The target was a bacterial nitroreductase domain-containing protein.

Target sequence: MTTPDIPRSEIANALEFRHACKAFDASRKIPDPDVELIVDAIRLAPSSYGFEPWNVIIAQSEDLRNAVKAFAGNNAARFDASHFLIFTAKTGLQITRKGGHIDHILRDVRGLDDDEADDFKAFWTKWAERDFKLITADVVHQWAARQAYIALGGAMLAAAERGIDSCPIEGFSIDGVREILTERGLIDPTDSSPVVMLALGYRAGGQPAHSRRDLEEIVRWA

Starting binder sequence: MSEESDKKLKEYINDYLDDIAEKVQRHYDDERDKELVKELVEALKKGDTERAKEALKELKERNEELYEIGISIIKDLAELKKLFAKMR

This is the structural model for those sequences.
């Protein structure tokens, strides 16, 4: 078997294309196969120990978008995008409790028996609690949010490979959006909370030039 | 107020506090420190703020890391209570 030879220019072009799109052409919709590709990029994203401590809500109804938009302040214009994704992360209690998310992943998704699952949990627990200090519920939740950001990054790059613009959004009231999602039955707030959103679509205007620090400021060879 | 919501809140609080007590038992060696965390957990389960303050005061003198964990627990409980107030 041979490893595929993906051209560097393809990847470089996607990296240059990807930008925080501030205004979307509301008349253009992403084709279903490209949405499926972006969703599959999320599904296939790596996560710490493979625990996938996140979910995604694709907010397509106008009513839901408008309700969430009310809590998004200066980001309201991004809500005209073709597709709008709300990433949620599991709460710390749901992740670590007996019979919670980790047990589901190990037993139901990976098919481990009780002894195998207990051994894996003991291994993870040693790293998480002793070495990485994942002790309290908020700390564990923030760890889960970092995993969701890996999936977010994959989604944006996959979109760019298809010429689809995106904008990641942190400028919203977590409490406000959580309340909307809870009232609509889209989350149980003891299980999950919104952590970041992603607008996907096609730019309405031109892309400004990238502005980044020089490589020497961000990378050190050691 | 919903009886089911209050029961679910108490269940979540007790589960969380038991989880913390188990973590401290696994990773800390000092018997008095571990007993203080058990005292804190029991006080919080019962809503006994004076006993919780007493345990935290002694932890602050003995083990700054466990004291900070205790403070973080209280913040987490306040957040959990806020979430359940919305569910009614």
């Amino acid at each position: 078997m041979t490893t595929p030879d993906i051209p560097r220019s393809e990847i470089a072009n996607a990296l240059e294309f990807r930008h925080a799109c501030k205004a979307f052409d509301a008349s253009r919709k992403i084709p279903d196969p490209d949405v499926e590709l972006i969703v599959d990029a999320i599904r296939l994203a790596p996560s710490s120990y493979g625990f996938e401590p996140w979910n995604v809500i694709i907010a397509q109804s106008e009513d839901l978008r408008n309700a969430v938009k009310a809590f998004a302040g200066n980001n309201a214009a991004r809500f005209d995008a073709s597709h709008f994704l709300i990433f949620t992360a599991k709460t710390g209690l749901q992740i670590t409790r007996k019979g919670g998310h980790i047990d589901h992943i190990l037993r139901d998704v990976r098919g481990l028996d009780d002894d195998e699952a207990d051994d894996f949990k003991a291994f993870w627990t040693k790293w998480a609690e002793r070495d990485f200090k994942l002790i309290t519920a908020d700390v564990v939740h923030q760890w889960a949010a970092r995993q969701a950001y890996i999936a977010l990054g994959g989604a944006m790059l996959a979109a760019a490979e298809r010429g689809i613009d995106s904008c990641p959004i942190e400028g919203f009231s977590i409490d406000g959006v959580r309340e909307i999602l809870t009232e609509r039955g889209l989350i149980d707030p003891t299980d999950s909370s919104p952590v970041v959103m992603l607008a996907l679509g096609y730019r309405a205007g031109g892309q400004p030039a990238h502005s980044r620090r020089d490589l020497e400021e961000i990378v050190r060879w050691a | 107020m919903s009886e089911e919501s209050d029961k679910k809140l108490k269940e979540y609080i007790n589960d969380y506090l038991d989880d913390i007590a188990e973590k401290v038992q696994r990773h800390y060696d000092d018997e008095r420190d571990k007993e203080l965390v058990k005292e804190l957990v029991e006080a919080l389960k019962k809503g006994d703020t004076e006993r919780a303050k007493e345990a935290l005061k002694e932890l602050k003198e003995r083990n700054e890391e466990l004291y900070e964990i205790g403070i973080s627990i209280i913040k987490d409980l306040a957040e959990l209570k806020k979430l359940f107030a919305k569910m009614r």

All structures and binding outcomes here are computed predictions, and none has been measured.

The first round combined I20V and I69N. Versus the starting design, which served as the reference, the variant was predicted to bind worse. The binder's Ile20, in helix 1, had rested against target loop residues Ile135 and Thr136, while its Ile69, in helix 4, met Ile135. The variant could not be placed reliably, but a smaller valine and a polar asparagine plausibly covered this hydrophobic spot less well. Neither substitution was kept.

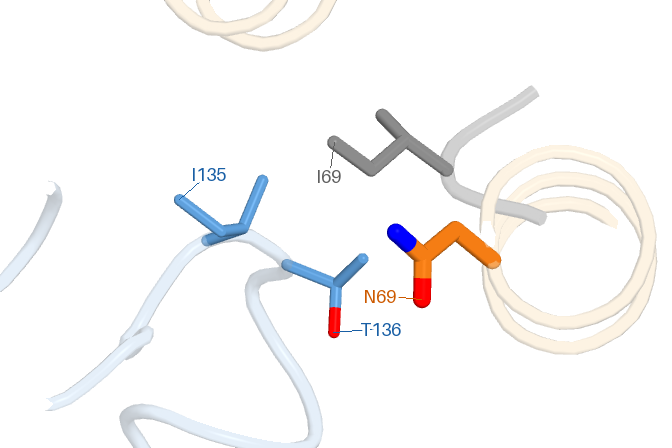
I69N beside target Ile135 and Thr136, with the old side chain in gray, the new one in orange and target residues in blue. In every panel, a dashed line is a polar contact in that particular model; the text counts only contacts that most of the models share.

What K38R, D76T and L83I did in the second round was boost predicted binding. Binder position 38 stayed off the interface. In helix 4, Thr76 only grazed target Ala137, giving up the aspartate's backbone hydrogen bond, and Ile83 kept the leucine's contact with target Pro189 but not Arg178. Elsewhere, the binder's Tyr16 reached target Leu93, Ile69 reached Thr136, and Ser72 hydrogen-bonded to Asp138, while Met87 left Pro189. Removing a negative charge near Asp138 may have helped, though no substitution was tested alone. This variant became the reference.

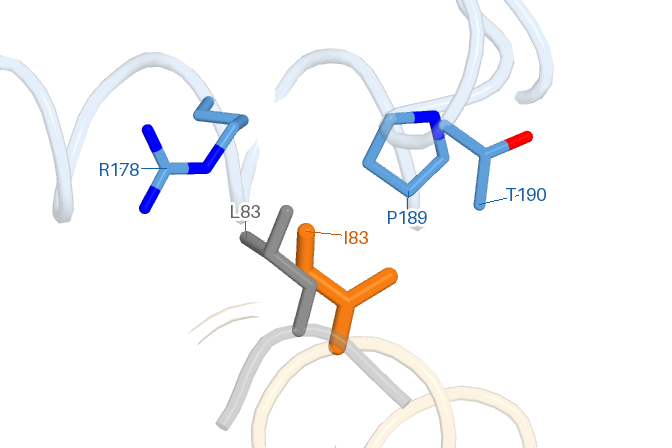
L83I with target Arg178, Pro189 and Thr190.

The thing to know about the third round's Y16R and K82N is that they greatly weakened the predicted interaction. The binder's Tyr16 had lain against target Leu93 and Ala137 and hydrogen-bonded to the Ala137 backbone, while its Lys82 formed a salt bridge with target Asp175. No dependable pose emerged. Arginine probably suited the tyrosine's nonpolar surroundings poorly, and asparagine lacks the lysine's charge. The reference stood.

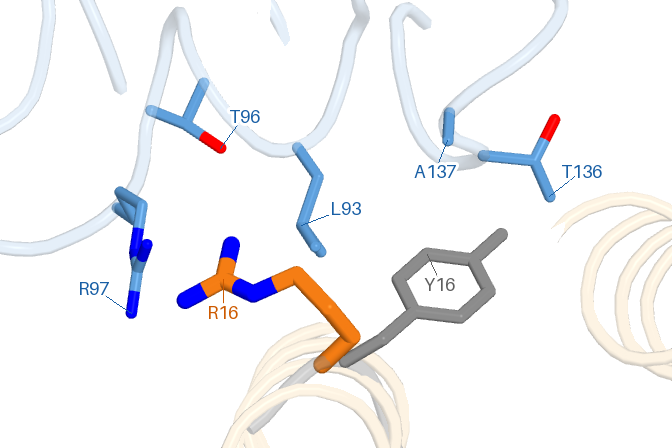
Y16R, laid onto the earlier design's pose, with target Leu93, Thr96, Arg97, Thr136 and Ala137.

For Y16T and K82Q in the fourth round, the call was that predicted binding fell steeply. The pose was again uncertain. Threonine is probably too short to span target Leu93 and Ala137, and glutamine cannot form a salt bridge with Asp175. Since both binder positions again changed together, the loss could not be assigned to either, and the pair was dropped.

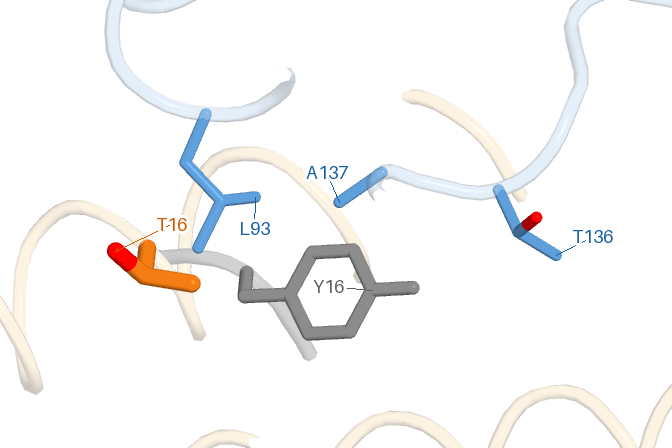
Y16T with target Leu93, Thr136 and Ala137.

With F84G and K86M, the fifth round's variant had a predicted grip about as tight as before. Near the end of helix 4, glycine gave up Phe84's packing against target Thr190. Met86 lost the lysine's salt bridge to target Glu179 but lay against Glu179 and Arg178. The binder's Met87 regained target Pro189, and its Tyr12 lost a hydrogen bond to Thr190. Either these contacts mattered little or the changes cancelled. The reference was unchanged.

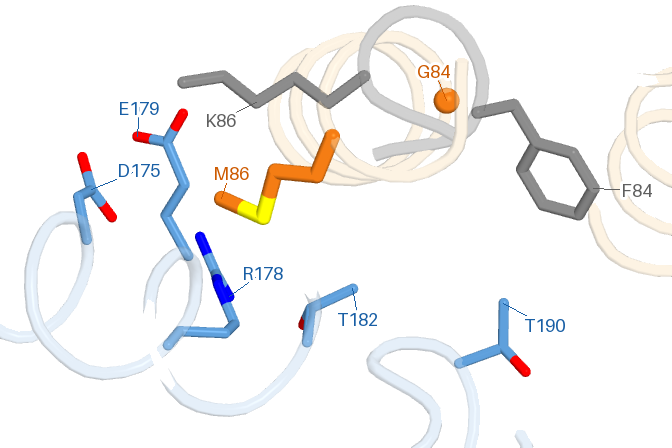
K86M and F84G with target Asp175, Arg178, Glu179, Thr182 and Thr190.

The sixth round brought D15E, I69T and F84Y, and versus the reference it was predicted to bind far worse. The binder's Glu15 kept the salt bridge to target Arg97 and added contact with Leu93. Its Tyr84 held Thr190, reached Pro189 and hydrogen-bonded to Asp188. However, Thr69 lost target Ile135 and only brushed Thr136. Despite further new contacts elsewhere, the binder's Tyr16 lost Leu93 and its hydrogen bond to Ala137, and Tyr12 lost its bond to Thr190. Disturbance around Ile69 and Tyr16 plausibly outweighed the gains, and all three substitutions were discarded.

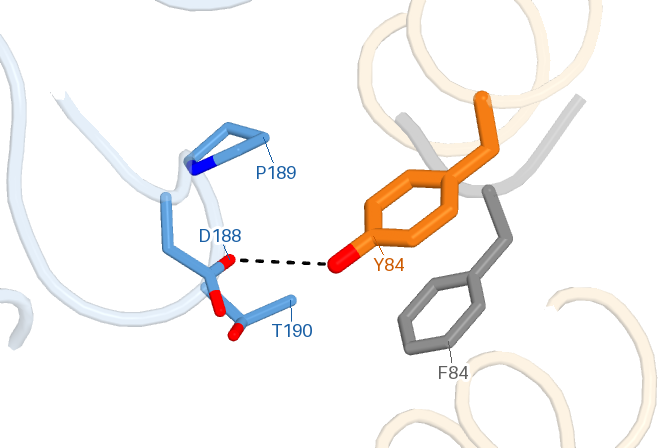
F84Y with target Asp188, Pro189 and Thr190.

What R26F and K86Y did in the seventh round was reduce predicted binding. The binder's Arg26 had formed a salt bridge with target Glu129, whereas phenylalanine found no lasting partner. Tyr86 still leaned on target Glu179, without the salt bridge, and the binder's Met87 again met Pro189. Because the Glu179 bridge had been lost without net cost in the fifth round, Arg26 was the likelier source of the decline. Neither change was carried forward.

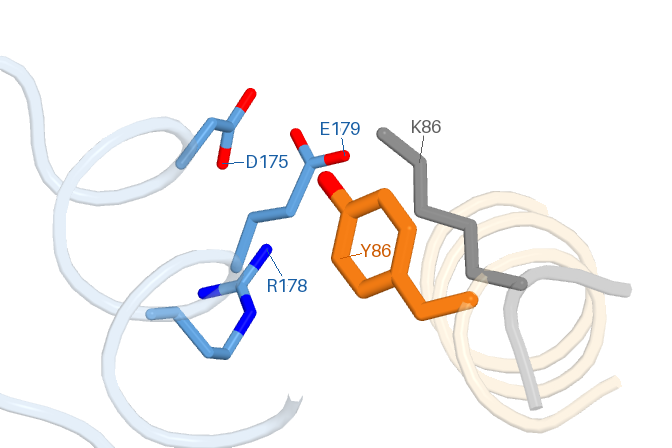
K86Y with target Asp175, Arg178 and Glu179.

The eighth round paired Y12E with H27N, both in helix 1, and together they strengthened the predicted interaction. The binder's Tyr12 had packed against target Arg97 and Thr190 and hydrogen-bonded to the latter. Glu12 instead formed a salt bridge with Arg97, joining the binder's Asp15. Asn27 kept the histidine's hydrogen bond to target Glu129 while shedding its packing on Glu129 and Arg130, and the binder's Lys23 gained a hydrogen bond to target Thr96. Better charge pairing at Arg97 was a plausible cause, though it was not isolated. The variant became the reference.

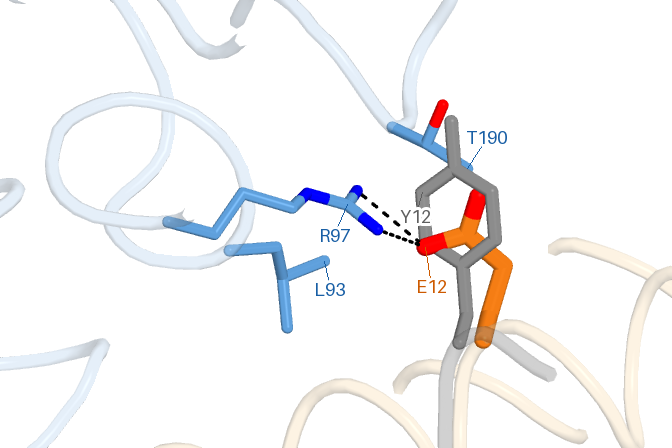
Y12E with target Leu93, Arg97 and Thr190.

For M1G and I74V in the ninth round, the call was that predicted binding stayed essentially flat. Neither the binder's first residue nor position 74 in helix 4 engaged the target steadily, before or after, which fitted the outcome. The reference was retained.

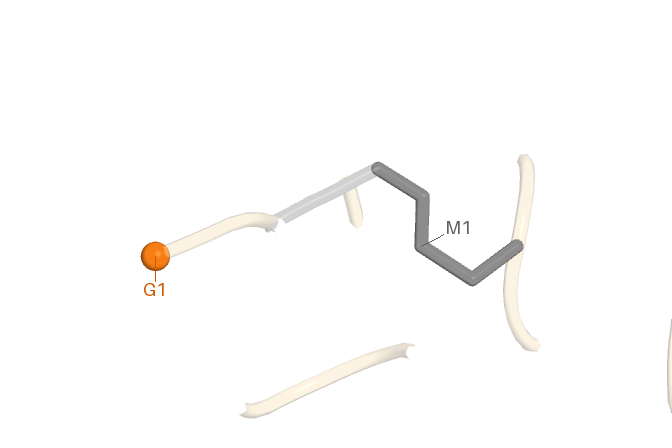
M1G, with the old binder laid onto the new pose and no target residue close enough to draw.

With L80A and K82E, the tenth round's variant had a far looser predicted grip. In helix 4, alanine scarcely reached target Leu93, which Leu80 had packed against. Glu82 lost the salt bridge to target Asp175 and probably repelled that acid. The damage extended further, as the binder's Asp15, Lys23 and Glu65 lost their bonds to target Arg97, Thr96 and Lys133, respectively. Every replacement of Lys82 had now accompanied a large decline, though always alongside another substitution. The pair was rejected.

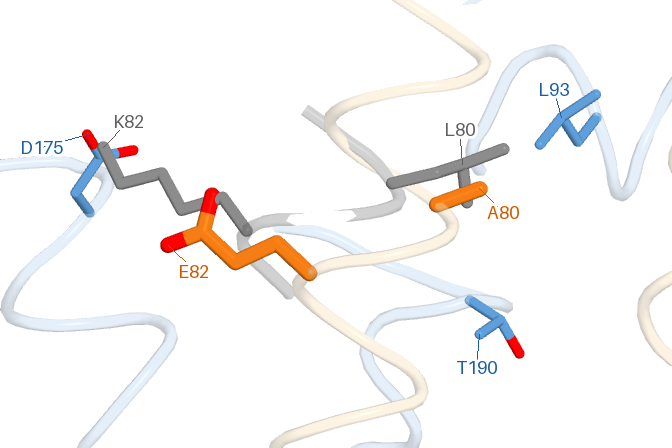
L80A and K82E with target Leu93, Asp175 and Thr190.

The eleventh round tried T49S and E61K, and versus the reference it was predicted to bind about equally well. Both positions lay in binder helix 3 without consistent target contact, so even a charge reversal apparently mattered little there. The reference stayed in place.

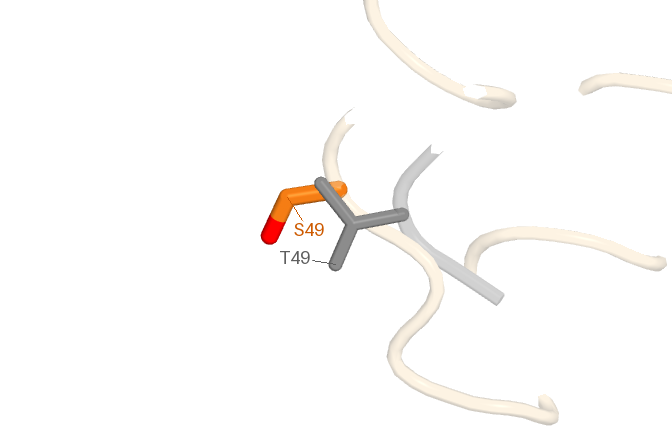
T49S, with no target residue close enough to draw.

What D15A and D19K did in the twelfth round was sharply reduce predicted binding. Alanine removed the binder's Asp15 salt bridge to target Arg97. Its Asp19 had only skimmed target Thr96 and Arg97, and Lys19 made no stable contact. The binder's Lys23 also lost its hydrogen bond to Thr96. Removing two acids and adding a base probably made this stretch of helix 1 a poor electrostatic match for Arg97, despite the remaining Glu12. Neither substitution was kept.

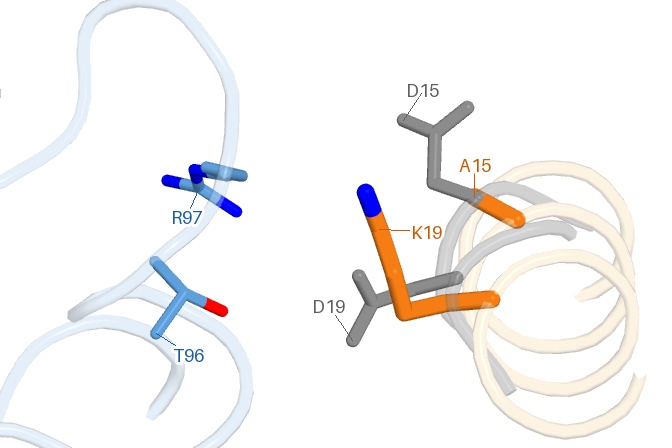
D19K and D15A with target Thr96 and Arg97.

In the thirteenth round, S5L and T49S strengthened the predicted interaction. Neither binder position held a target contact before or after, so the contacts did not explain the gain. Leucine favors helices more than serine does and might have steadied helix 1. T49S had already appeared in a neutral pair, which pointed toward S5L without proving it. Both entered the reference.

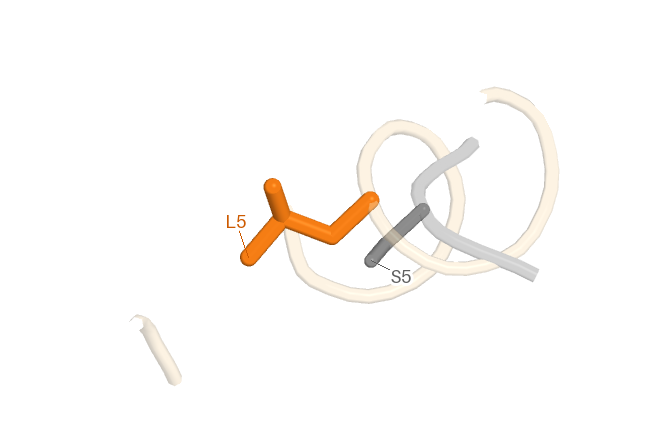
S5L, with no target residue close enough to draw.

For E79G and I83Y in the fourteenth round, the call was that predicted binding went down. The binder's Glu79 had formed a salt bridge with target Arg178, despite sitting near the like-charged Asp175, and glycine contacted neither. Tyr83 packed on target Arg178 and Pro189, as Ile83 did by this stage, and added a hydrogen bond to Arg178. The lost bridge, or a glycine loosening helix 4, may have cost more than that bond returned. The reference held.

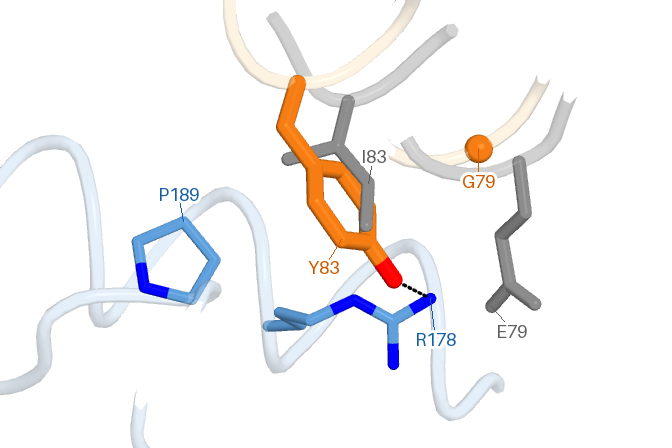
I83Y and E79G with target Arg178 and Pro189.

With Q25N and I73V, the fifteenth round's variant had a tighter predicted grip. Each substitution shortened a binder side chain, in helix 1 and helix 4 respectively, and neither position touched the target consistently before or after. The contacts offered no explanation. Both changes were carried forward.

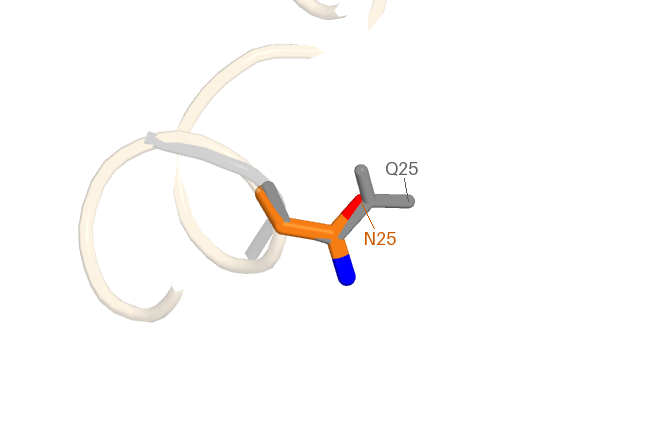
Q25N, with no target residue close enough to draw.

That variant was the best overall, carrying S5L, Y12E, Q25N, H27N, K38R, T49S, I73V, D76T and L83I. It was predicted to bind far better than the starting design, with a confidently modelled interface.

Final binder sequence: MSEELDKKLKEEINDYLDDIAEKVNRNYDDERDKELVRELVEALKKGDSERAKEALKELKERNEELYEIGISVIKTLAELKKIFAKMR

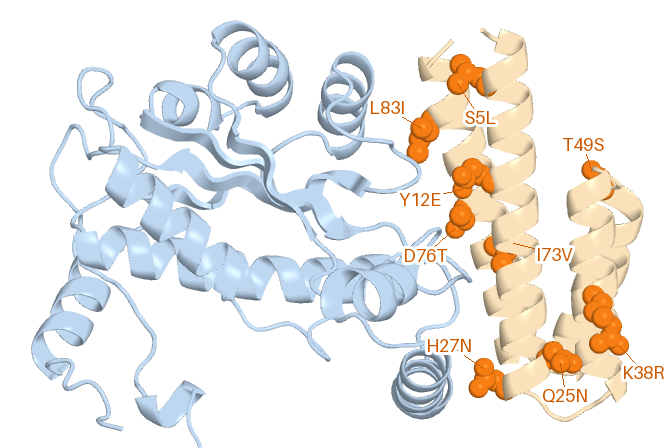
The final complex, with the target in pale blue, the binder in pale orange and side chains that differ from the start as orange spheres.

The predictions favored a binder that presented helices 1 and 4 with a hydrophobic center: Ile20 and Ile69 over target Ile135 and Thr136, Tyr16 across Leu93 and Ala137, and Leu80 against Leu93. Around it they favored complementary charges, with binder acids at 12 and 15 for target Arg97, Arg26 for Glu129, Glu79 for Arg178 and Lys82 for Asp175. The best design also paired its Lys8 with target Asp188 and its Glu65 with Lys133, and made hydrogen bonds from Lys23 to Thr96 and the Ile135 backbone, from Asn27 to Glu129 and Arg130, and from Ser72 to Thr136 and Asp138. Its Ile83 supplied nonpolar packing against target Arg178 and Pro189, while binder positions 84 and 86 appeared more forgiving.

The predictions argued against smaller or more polar side chains in the hydrophobic center, against removing acids or adding a base near target Arg97, and against giving up the binder's charges at 26, 79 and 82. Extra peripheral contacts did not appear to make up for such losses. Since every round changed more than one residue, these preferences remain inferences from combined substitutions.